User: Which part of this tautomerase's surface does the 71-residue minibinder cover?

Target: MPITLTIPEGLLSDEAQADAFAGLTDALLEVSGLTGNPFMTANVVGSIHNLPKGHVLAAGKPVDAAFIELKLPMVALTTPEAKRAFLEKATDIIEKAAGGRLKREHIWSNIVYAPEGGWGIAGESYSNADLGQAIAASAAA

Starting binder: NYVERLKQIVKNNKEAADDLQKKVDELEKQGGGDPELIAEIKNLIEAMKILIEVQLAAAKKIEEDAEKAQQ

Modelled complex:
């Protein structure tokens, strides 16, 4: 489940970025109701993108902003309540990490869903059923 | 309370799975749905039910561990 955090270069220290991403990971696991699940924990992944000054934009102009993108299989965060909970927590985490350097209005977030069969791990395609079974099997271990 | 949040997640997911099942049943009754799409949605419903069981088992284990700690 890739999480992408995009920020302008220099906005967050390396430590603040690492802490924010760890927080986003924990928020996804908590909102999913799968905290401590071995398969889920191992497969919440992502990247932090520091873009050159002037390459983070709002209304066509350079701005201090953050973008949070979560990619999910269809079986994950299926309810409006779960989606809302993640987006709110993710925004709170980035706002806190920025230490007053970001307006909350300049933190954008979205969830992007892969279609059935469009989820690859280690070169294998996982259906929603395959993902559910892998999550369940790892809980039993 | 994490157990209460898990139970709320389960309740919401059960309602979503039930609603999706009702929509599929209506499509099949009318005979108007794409069979391949219907099969994919049924597989999604089954995967949702599997996750609900994992979440319920996690809530039960937390309650059992708390009960043992009181003894």
């Amino acid at each position: 489940m890739p999480i992408t955090l995009t920020i302008p270069e220099g906005l967050l220290s390396d430590e603040a970025q690492a802490d924010a991403f760890a927080g986003l990971t924990d928020a996804l696991l908590e909102v999913s109701g799968l905290t401590g699940n071995p398969f889920m924990t191992a497969n919440v992944v992502g990247s932090i993108h520091n873009l050159p000054k002037g390459h983070v934009l709002a209304a066509g102009k350079p701005v201090d902003a953050a973008f949070i993108e979560l990619k999910l299989p269809m079986v994950a965060l299926t309810t409006p309540e779960a989606k809302r909970a993640f987006l709110e927590k993710a925004t709170d985490i980035i706002e806190k990490a920025a230490g007053g350097r970001l307006k909350r209005e300049h933190i954008w977030s979205n969830i992007v869903y892969a279609p059935e069969g469009g989820w690859g791990i280690a070169g294998e395609s996982y259906s929603n059923a395959d993902l559910g079974q892998a999550i369940a099997a790892s809980a039993a271990a | 309370n994490y157990v209460e949040r898990l139970k709320q997640i389960v309740k919401n997911n059960k309602e979503a799975a039930d609603d999706l099942q009702k929509k599929v049943d209506e499509l099949e009754k009318q005979g108007g749905g794409d069979p391949e799409l219907i099969a994919e949605i049924k597989n999604l419903i089954e995967a949702m039910k599997i996750l609900i069981e994992v979440q319920l088992a996690a809530a039960k284990k937390i309650e059992e561990d708390a009960e043992k700690a009181q003894q």

Advisor: It covers a largely nonpolar patch of loops and helices. The binder's second helix lies across the target's Leu34, Met74, Val75, Thr78 and the stretch from Asn128 to Ala136, with Glu116 at one edge. Its first helix reaches the target's Glu30 and Gly33. All structures here are predicted, and effects on binding come from scoring their interfaces, not from measurement.

User: Taking the starting binder as the parent, how does E40D+L44Q+L51F fare?

Advisor: It is predicted to bind much worse. Gln44 hydrogen-bonds to the backbone of the target's Met74 but gives up leucine's contacts with Val75 and Asn128. Phe51 reaches more of the target, adding Leu34 and Gly132, and Asp40 stays against Glu116. Lost nonpolar contact or an oversized ring could be responsible.

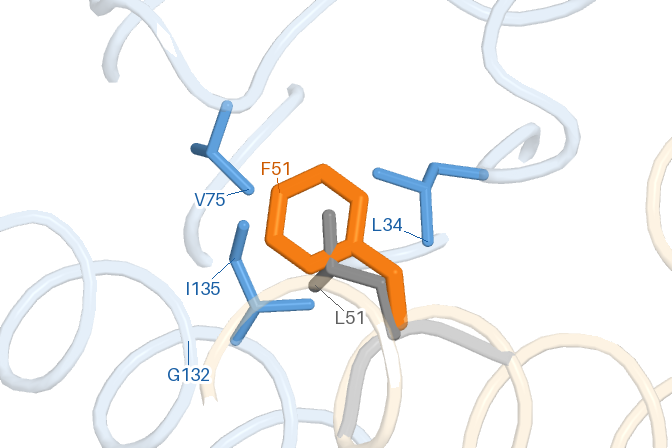
L51F beside Leu34, Val75, Gly132 and Ile135, with the old side chain gray, the new one orange and target residues blue. Only one of the repeated predictions is pictured each time, with dashes for its possible hydrogen bonds; a bond that most other predictions lack is treated as absent in the text.

User: What about Y2F+L6I?

Advisor: This mutant is inferior by the score. Phe2 settles against the target's Thr35, which tyrosine only grazes, but Ile6 loses leucine's contact with Gly33. Isoleucine branches close to its backbone and may not reach as well.

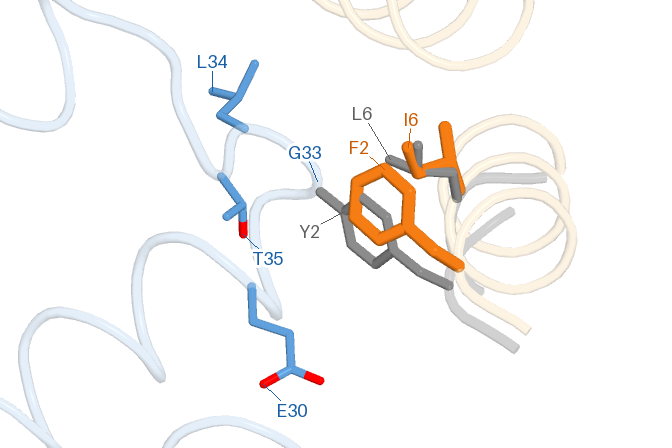
Y2F and L6I with the target's Glu30, Gly33, Leu34 and Thr35.

User: And L44Y+A47L?

Advisor: The pair is predicted to be severely deleterious. The complex cannot be modelled with confidence, so there are no new contacts to read. In the parent, both positions rest on the target's Val75 and Asn128, and enlarging them together plausibly overfills that space.

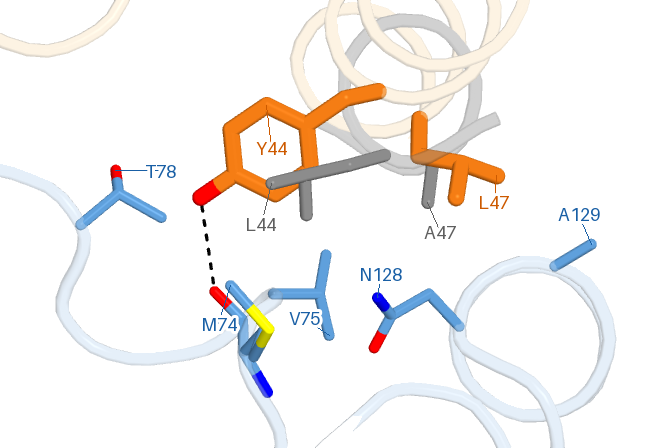
L44Y and A47L with the target's Met74, Val75, Thr78, Asn128 and Ala129.

User: What does R5E+I50V do?

Advisor: It is predicted to be neutral. Arg5's salt bridge with the target's Glu30 gives way to two neighboring negative charges, and Val50 keeps Gly132 but loses Gln133. Both look like losses, so neither the bridge nor the longer reach appears essential.

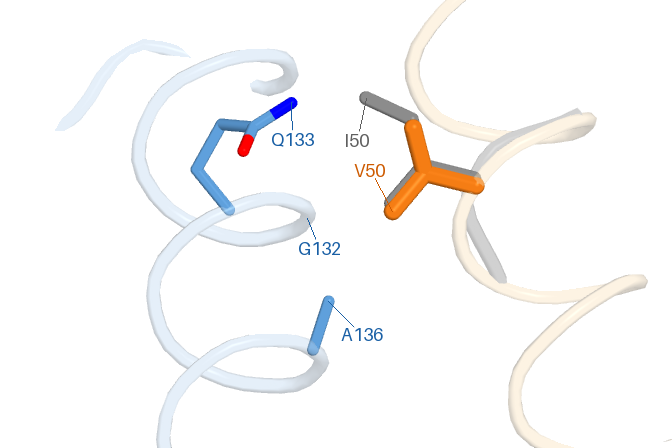
I50V near the target's Gly132, Gln133 and Ala136.

User: How does L44A+Q55R compare?

Advisor: The score puts it about level with the parent. Ala44 only brushes the target's Val75 and Asn128, while Arg55 retains glutamine's hydrogen bond to the Ser32 backbone. The binder's Tyr2 and Asn13 gain hydrogen bonds to the target's Thr35 backbone and Thr78, respectively, which may offset the lost leucine.

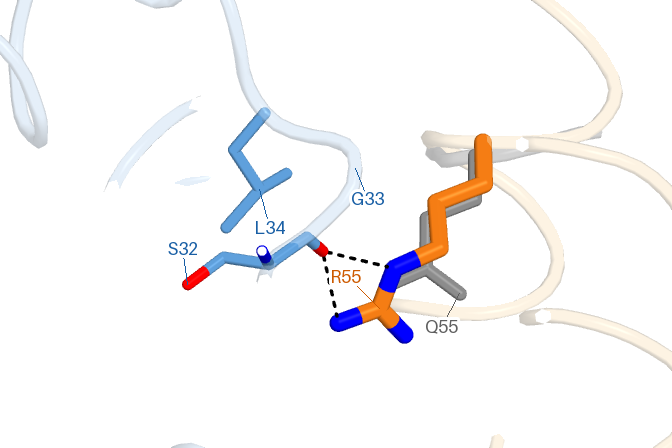
Q55R beside the target's Ser32, Gly33 and Leu34.

User: What happens with Y2R+E40D?

Advisor: It is predicted to bind better, and becomes the parent. The contacts offer little explanation. Arg2 has no consistent partner, and Asp40 still lies against the target's Glu116, with their like charges close together. The visible gain is elsewhere, where the binder's Asn12 meets the target's Glu81.

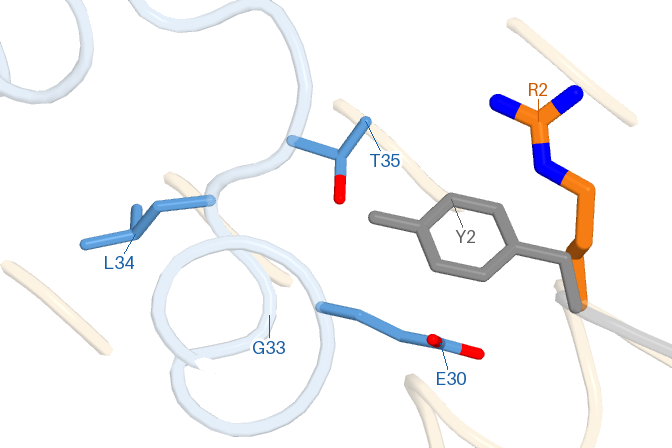
Y2R with the target's Glu30, Gly33, Leu34 and Thr35.

User: On that parent, what about D40Q+L44N?

Advisor: The prediction is that it is harmful. Gln40 removes the like-charge pairing with the target's Glu116, but also the contact. Small, polar Asn44 only skims Met74 and Val75, where leucine fits closely, and the binder's Asn12 leaves Glu81. Any electrostatic relief seems outweighed by lost contact.

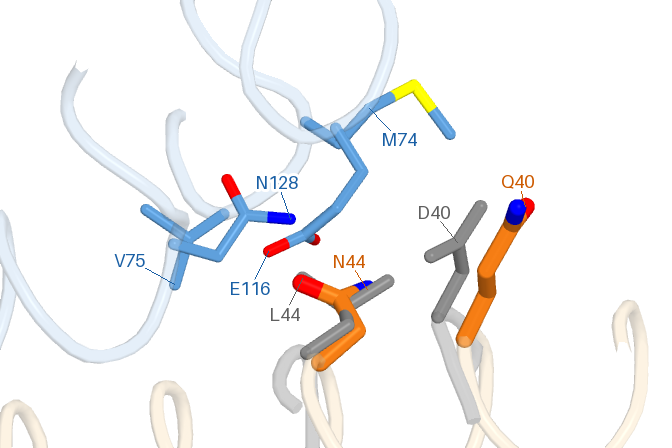
D40Q and L44N with the target's Met74, Val75, Glu116 and Asn128.

User: And I9Y+Q55N?

Advisor: It is far inferior by the score. Tyr9 gains contact with the target's Ser32, while the shorter Asn55 bonds to the backbone of Gly33 instead of Ser32. The binder's Val54 also comes away from the target's Leu34, suggesting that this end of the interface loosens.

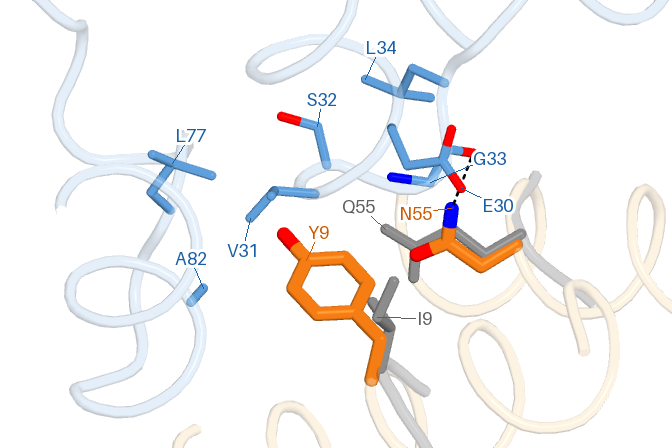
I9Y and Q55N around the target's Glu30, Val31, Ser32 and Gly33.

User: How does L44A+Q55N do?

Advisor: Predicted binding is much worse. Ala44 loses the target's Met74 and Val75, although Asn55 hydrogen-bonds to the backbones of both Ser32 and Gly33. Since L44A is tolerated alongside Q55R, suspicion falls on asparagine's shorter reach, though that comparison involves a different parent.

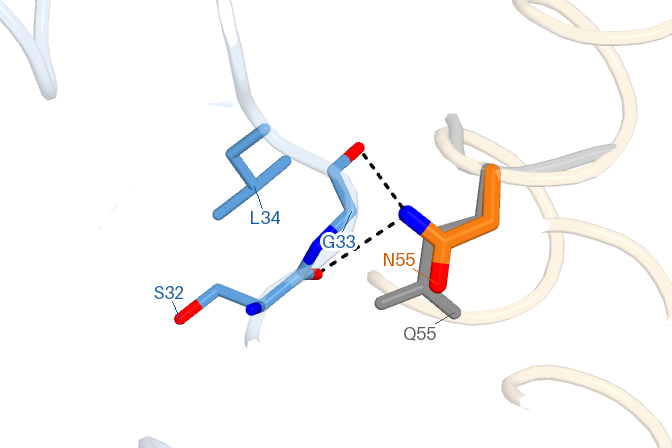
Q55N beside the target's Ser32, Gly33 and Leu34.

User: What is the result of I9L+L44R+I50Y?

Advisor: The combination is predicted to be deleterious. Leu9 meets the target's Ser32 and Tyr50 extends to Ala136, but Arg44 exchanges Val75 for Asn128, and the binder's Asn12 loses Glu81. Placing a charge beside nonpolar Met74 may cost more than the added contacts return.

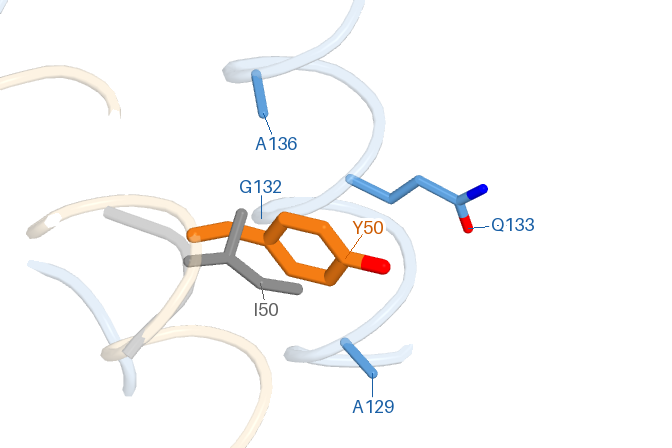
I50Y with the target's Ala129, Gly132, Gln133 and Ala136.

User: What about L44Y+Q55R?

Advisor: It is predicted to be very harmful. Tyr44 keeps the target's Met74 and Val75, adds Thr78 and hydrogen-bonds to the Met74 backbone, while Arg55 keeps the Ser32 bond. Yet the binder's Val54 loses the target's Leu34. With Q55R tolerated earlier, the ring is the likelier cause, perhaps by displacing the helix.

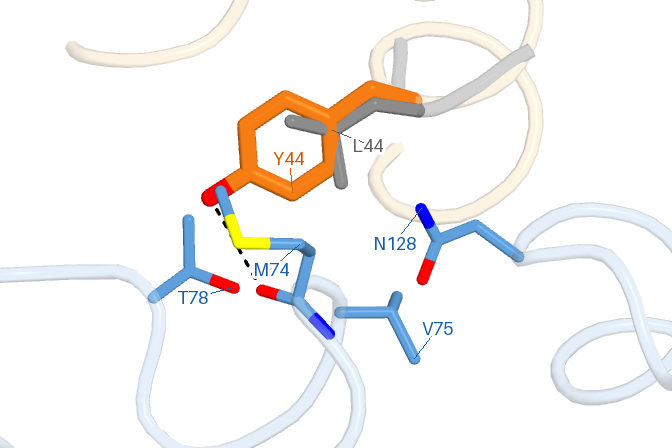
L44Y among the target's Met74, Val75, Thr78 and Asn128.

User: And R5N+L51S?

Advisor: This mutant is predicted to bind far worse, and its placement on the target is unreliable. It removes Arg5's bridge to the target's Glu30 and the leucine that covers Val75 and Ile135. Because the bridge seems dispensable in R5E+I50V, I suspect the small, polar serine in a hydrophobic site.

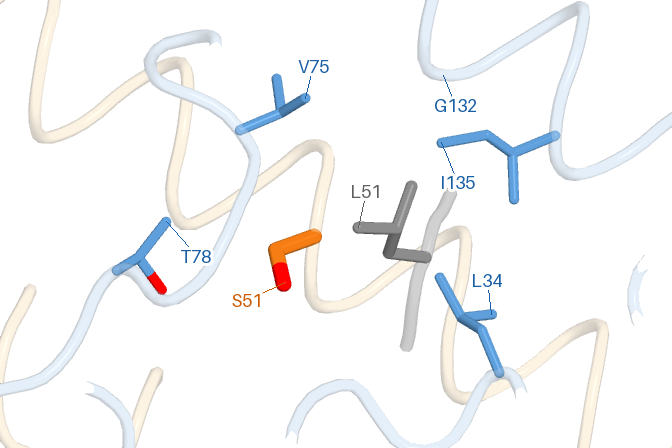
L51S with the target's Leu34, Val75, Thr78, Gly132 and Ile135.

User: How does L6Q+A16Y+N43E fare?

Advisor: It is superior by the score, so all three mutations carry forward. Gln6 stays against the target's Gly33 and adds a hydrogen bond to its backbone. Tyr16 spreads over Thr78, Thr79 and Pro80, where alanine hardly reaches. Glu43 turns a glancing contact into hydrogen bonds with Ser127 and the Ala129 backbone, despite nearby Glu116. Each is chemically plausible, but their contributions cannot be separated.

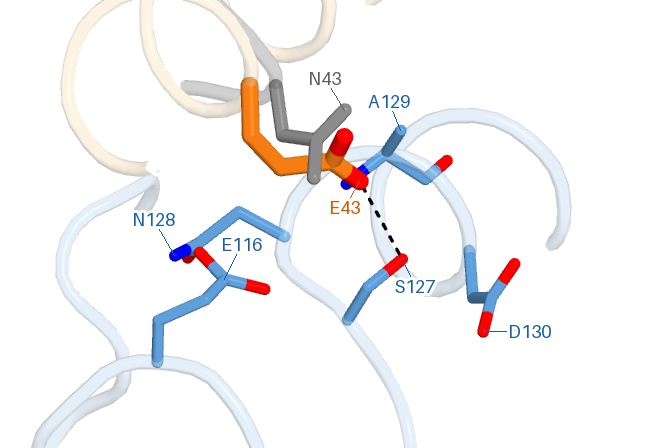
N43E beside the target's Glu116, Ser127, Asn128 and Ala129.

User: What does A47L+I50V do to this parent?

Advisor: It is predicted to be strongly deleterious. Leu47 adds the target's Ala129 to Val75 and Asn128, but Val50 only grazes Gly132, and the binder's Asp40 and Glu43 lose their close fit against Glu116. I50V is tolerated in an earlier mutant, so leucine may be propping the helix away from the surface.

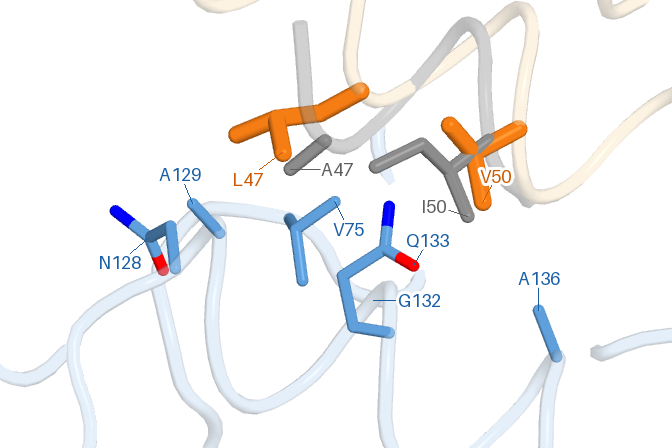
A47L and I50V with the target's Val75, Asn128, Ala129 and Gly132.

User: And A47G+I50L?

Advisor: This pair is predicted to be helpful and gives the new parent. Gly47 makes only light contact, and Leu50 keeps the target's Gly132 and Gln133. The binder's Glu43 now bonds backbone to backbone with the target's Ala129, while its Leu44 gains Asn128 and its Glu46 gains Ala129. Glycine usually costs helix stability, but here it may allow a closer approach.

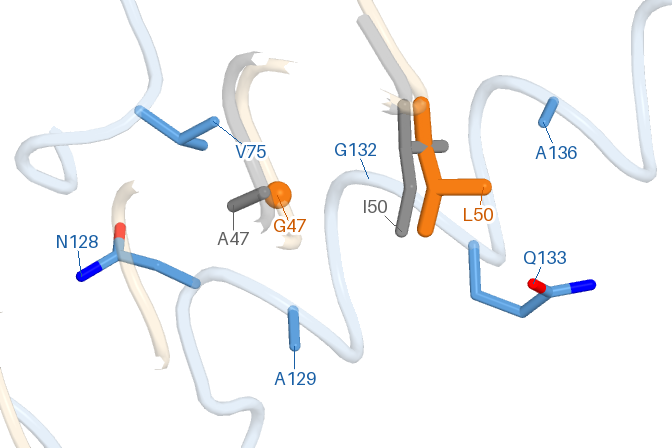
A47G and I50L with the target's Val75, Asn128, Ala129, Gly132 and Gln133.

User: How about E43S+L50A?

Advisor: It is predicted to be harmless, with no clear gain, so the parent stays. Ser43 loses the bond to the target's Ser127, but replaces the like-charge pairing at Glu116 with a hydrogen bond and stays bonded to the Ala129 backbone. Ala50 keeps only Gly132. Gains and losses may cancel.

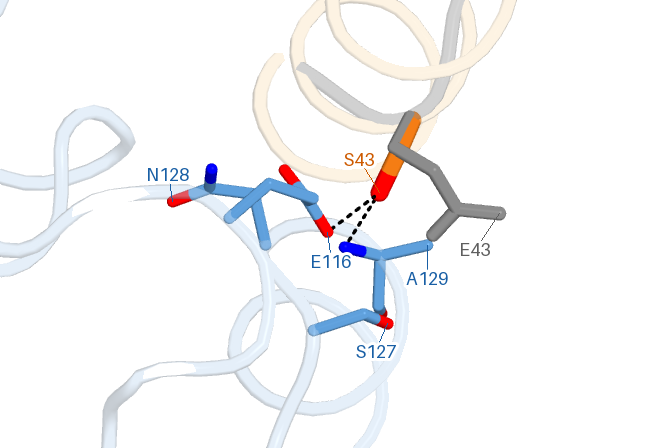
E43S beside the target's Glu116, Ser127, Asn128 and Ala129.

User: What happens with R5N+L44F?

Advisor: The mutant is predicted to bind worse. Asn5 loses the target's Glu30, and Phe44 keeps Met74, Val75 and Thr78 but not Asn128. The binder's Tyr16 also leaves Pro80. A rigid ring may fit less well than leucine, though the lost salt bridge could contribute.

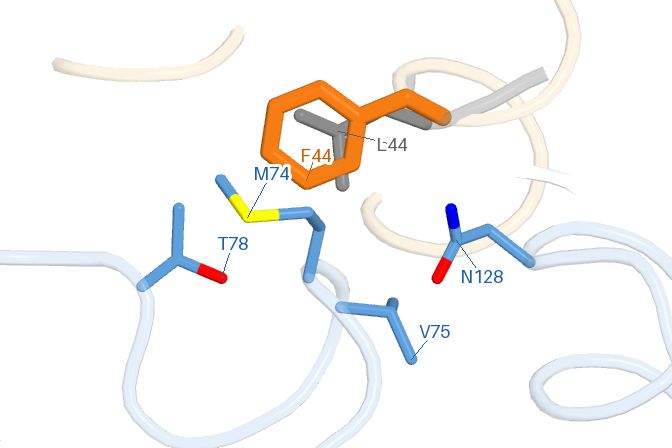
L44F among the target's Met74, Val75, Thr78 and Asn128.

User: And L44S+V54L?

Advisor: By the score it is greatly inferior. Ser44 hydrogen-bonds to the target's Asn128 but abandons Met74, Val75 and Thr78. Leu54 keeps Leu34, Ile135 and Ala136 while losing Ala139. The binder's Asn12 and Tyr16 lose Glu81 and Pro80, respectively, hinting at a wider shift that either mutation could cause.

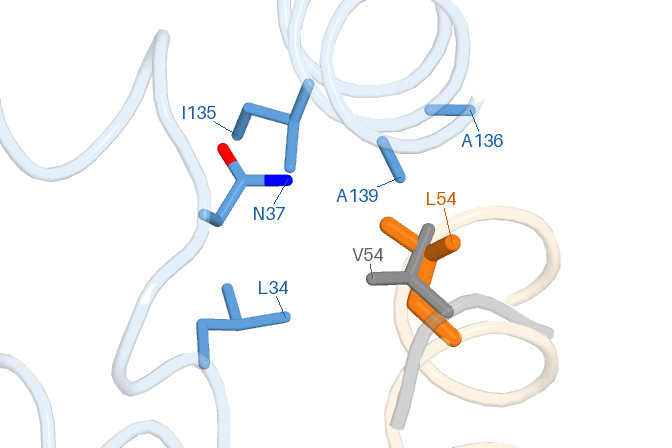
V54L with the target's Leu34, Asn37, Ile135, Ala136 and Ala139.

User: Which design comes out best overall?

Advisor: The best carries Y2R+L6Q+A16Y+E40D+N43E+A47G+I50L. It is far superior to the start by the score, and its interface is confidently predicted.

Final binder: NRVERQKQIVKNNKEYADDLQKKVDELEKQGGGDPELIADIKELIEGMKLLIEVQLAAAKKIEEDAEKAQQ

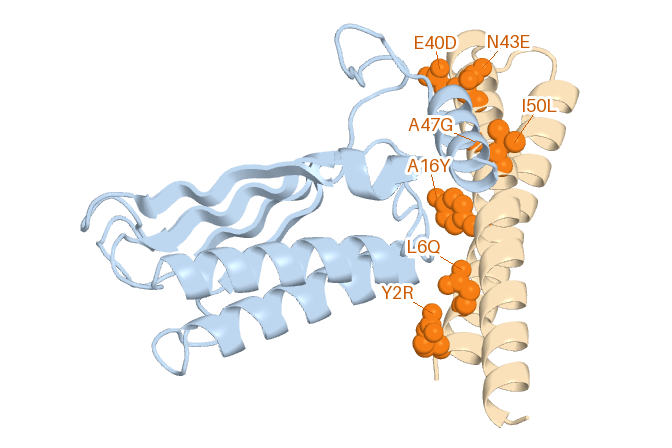
The final complex, with the target pale blue, the binder pale orange and side chains that differ from the start as orange spheres.

User: So what does this target want from a binder?

Advisor: The predictions favor a closely seated helix with medium-sized aliphatic side chains, though every mutant combines mutations, so preferences at single positions are inferred. Binder Leu44 covers the target's Met74, Val75, Thr78 and Asn128, Met48 meets Thr78, Leu51 meets Leu34, and Val54 sits among Leu34, Ile135, Ala136 and Ala139. Binder position 47 does best with glycine or alanine, while position 50 accepts aliphatic residues of several sizes.

Around that core, they favor Gln6 bonding to the target's Gly33 backbone, Tyr16 over Thr78 to Pro80, and glutamate or serine at 43 near Ala129. Position 55 seems to need the reach of glutamine or arginine toward the target's Ser32. The binder's Arg5 bridge to Glu30 appears optional, and like charges near Glu116 are tolerated.

The predictions argue against aromatic or polar residues at 44, phenylalanine or serine at 51, leucine at 47 and asparagine at 55. At the nonpolar center, a new hydrogen bond does not appear to make up for a poorer fit.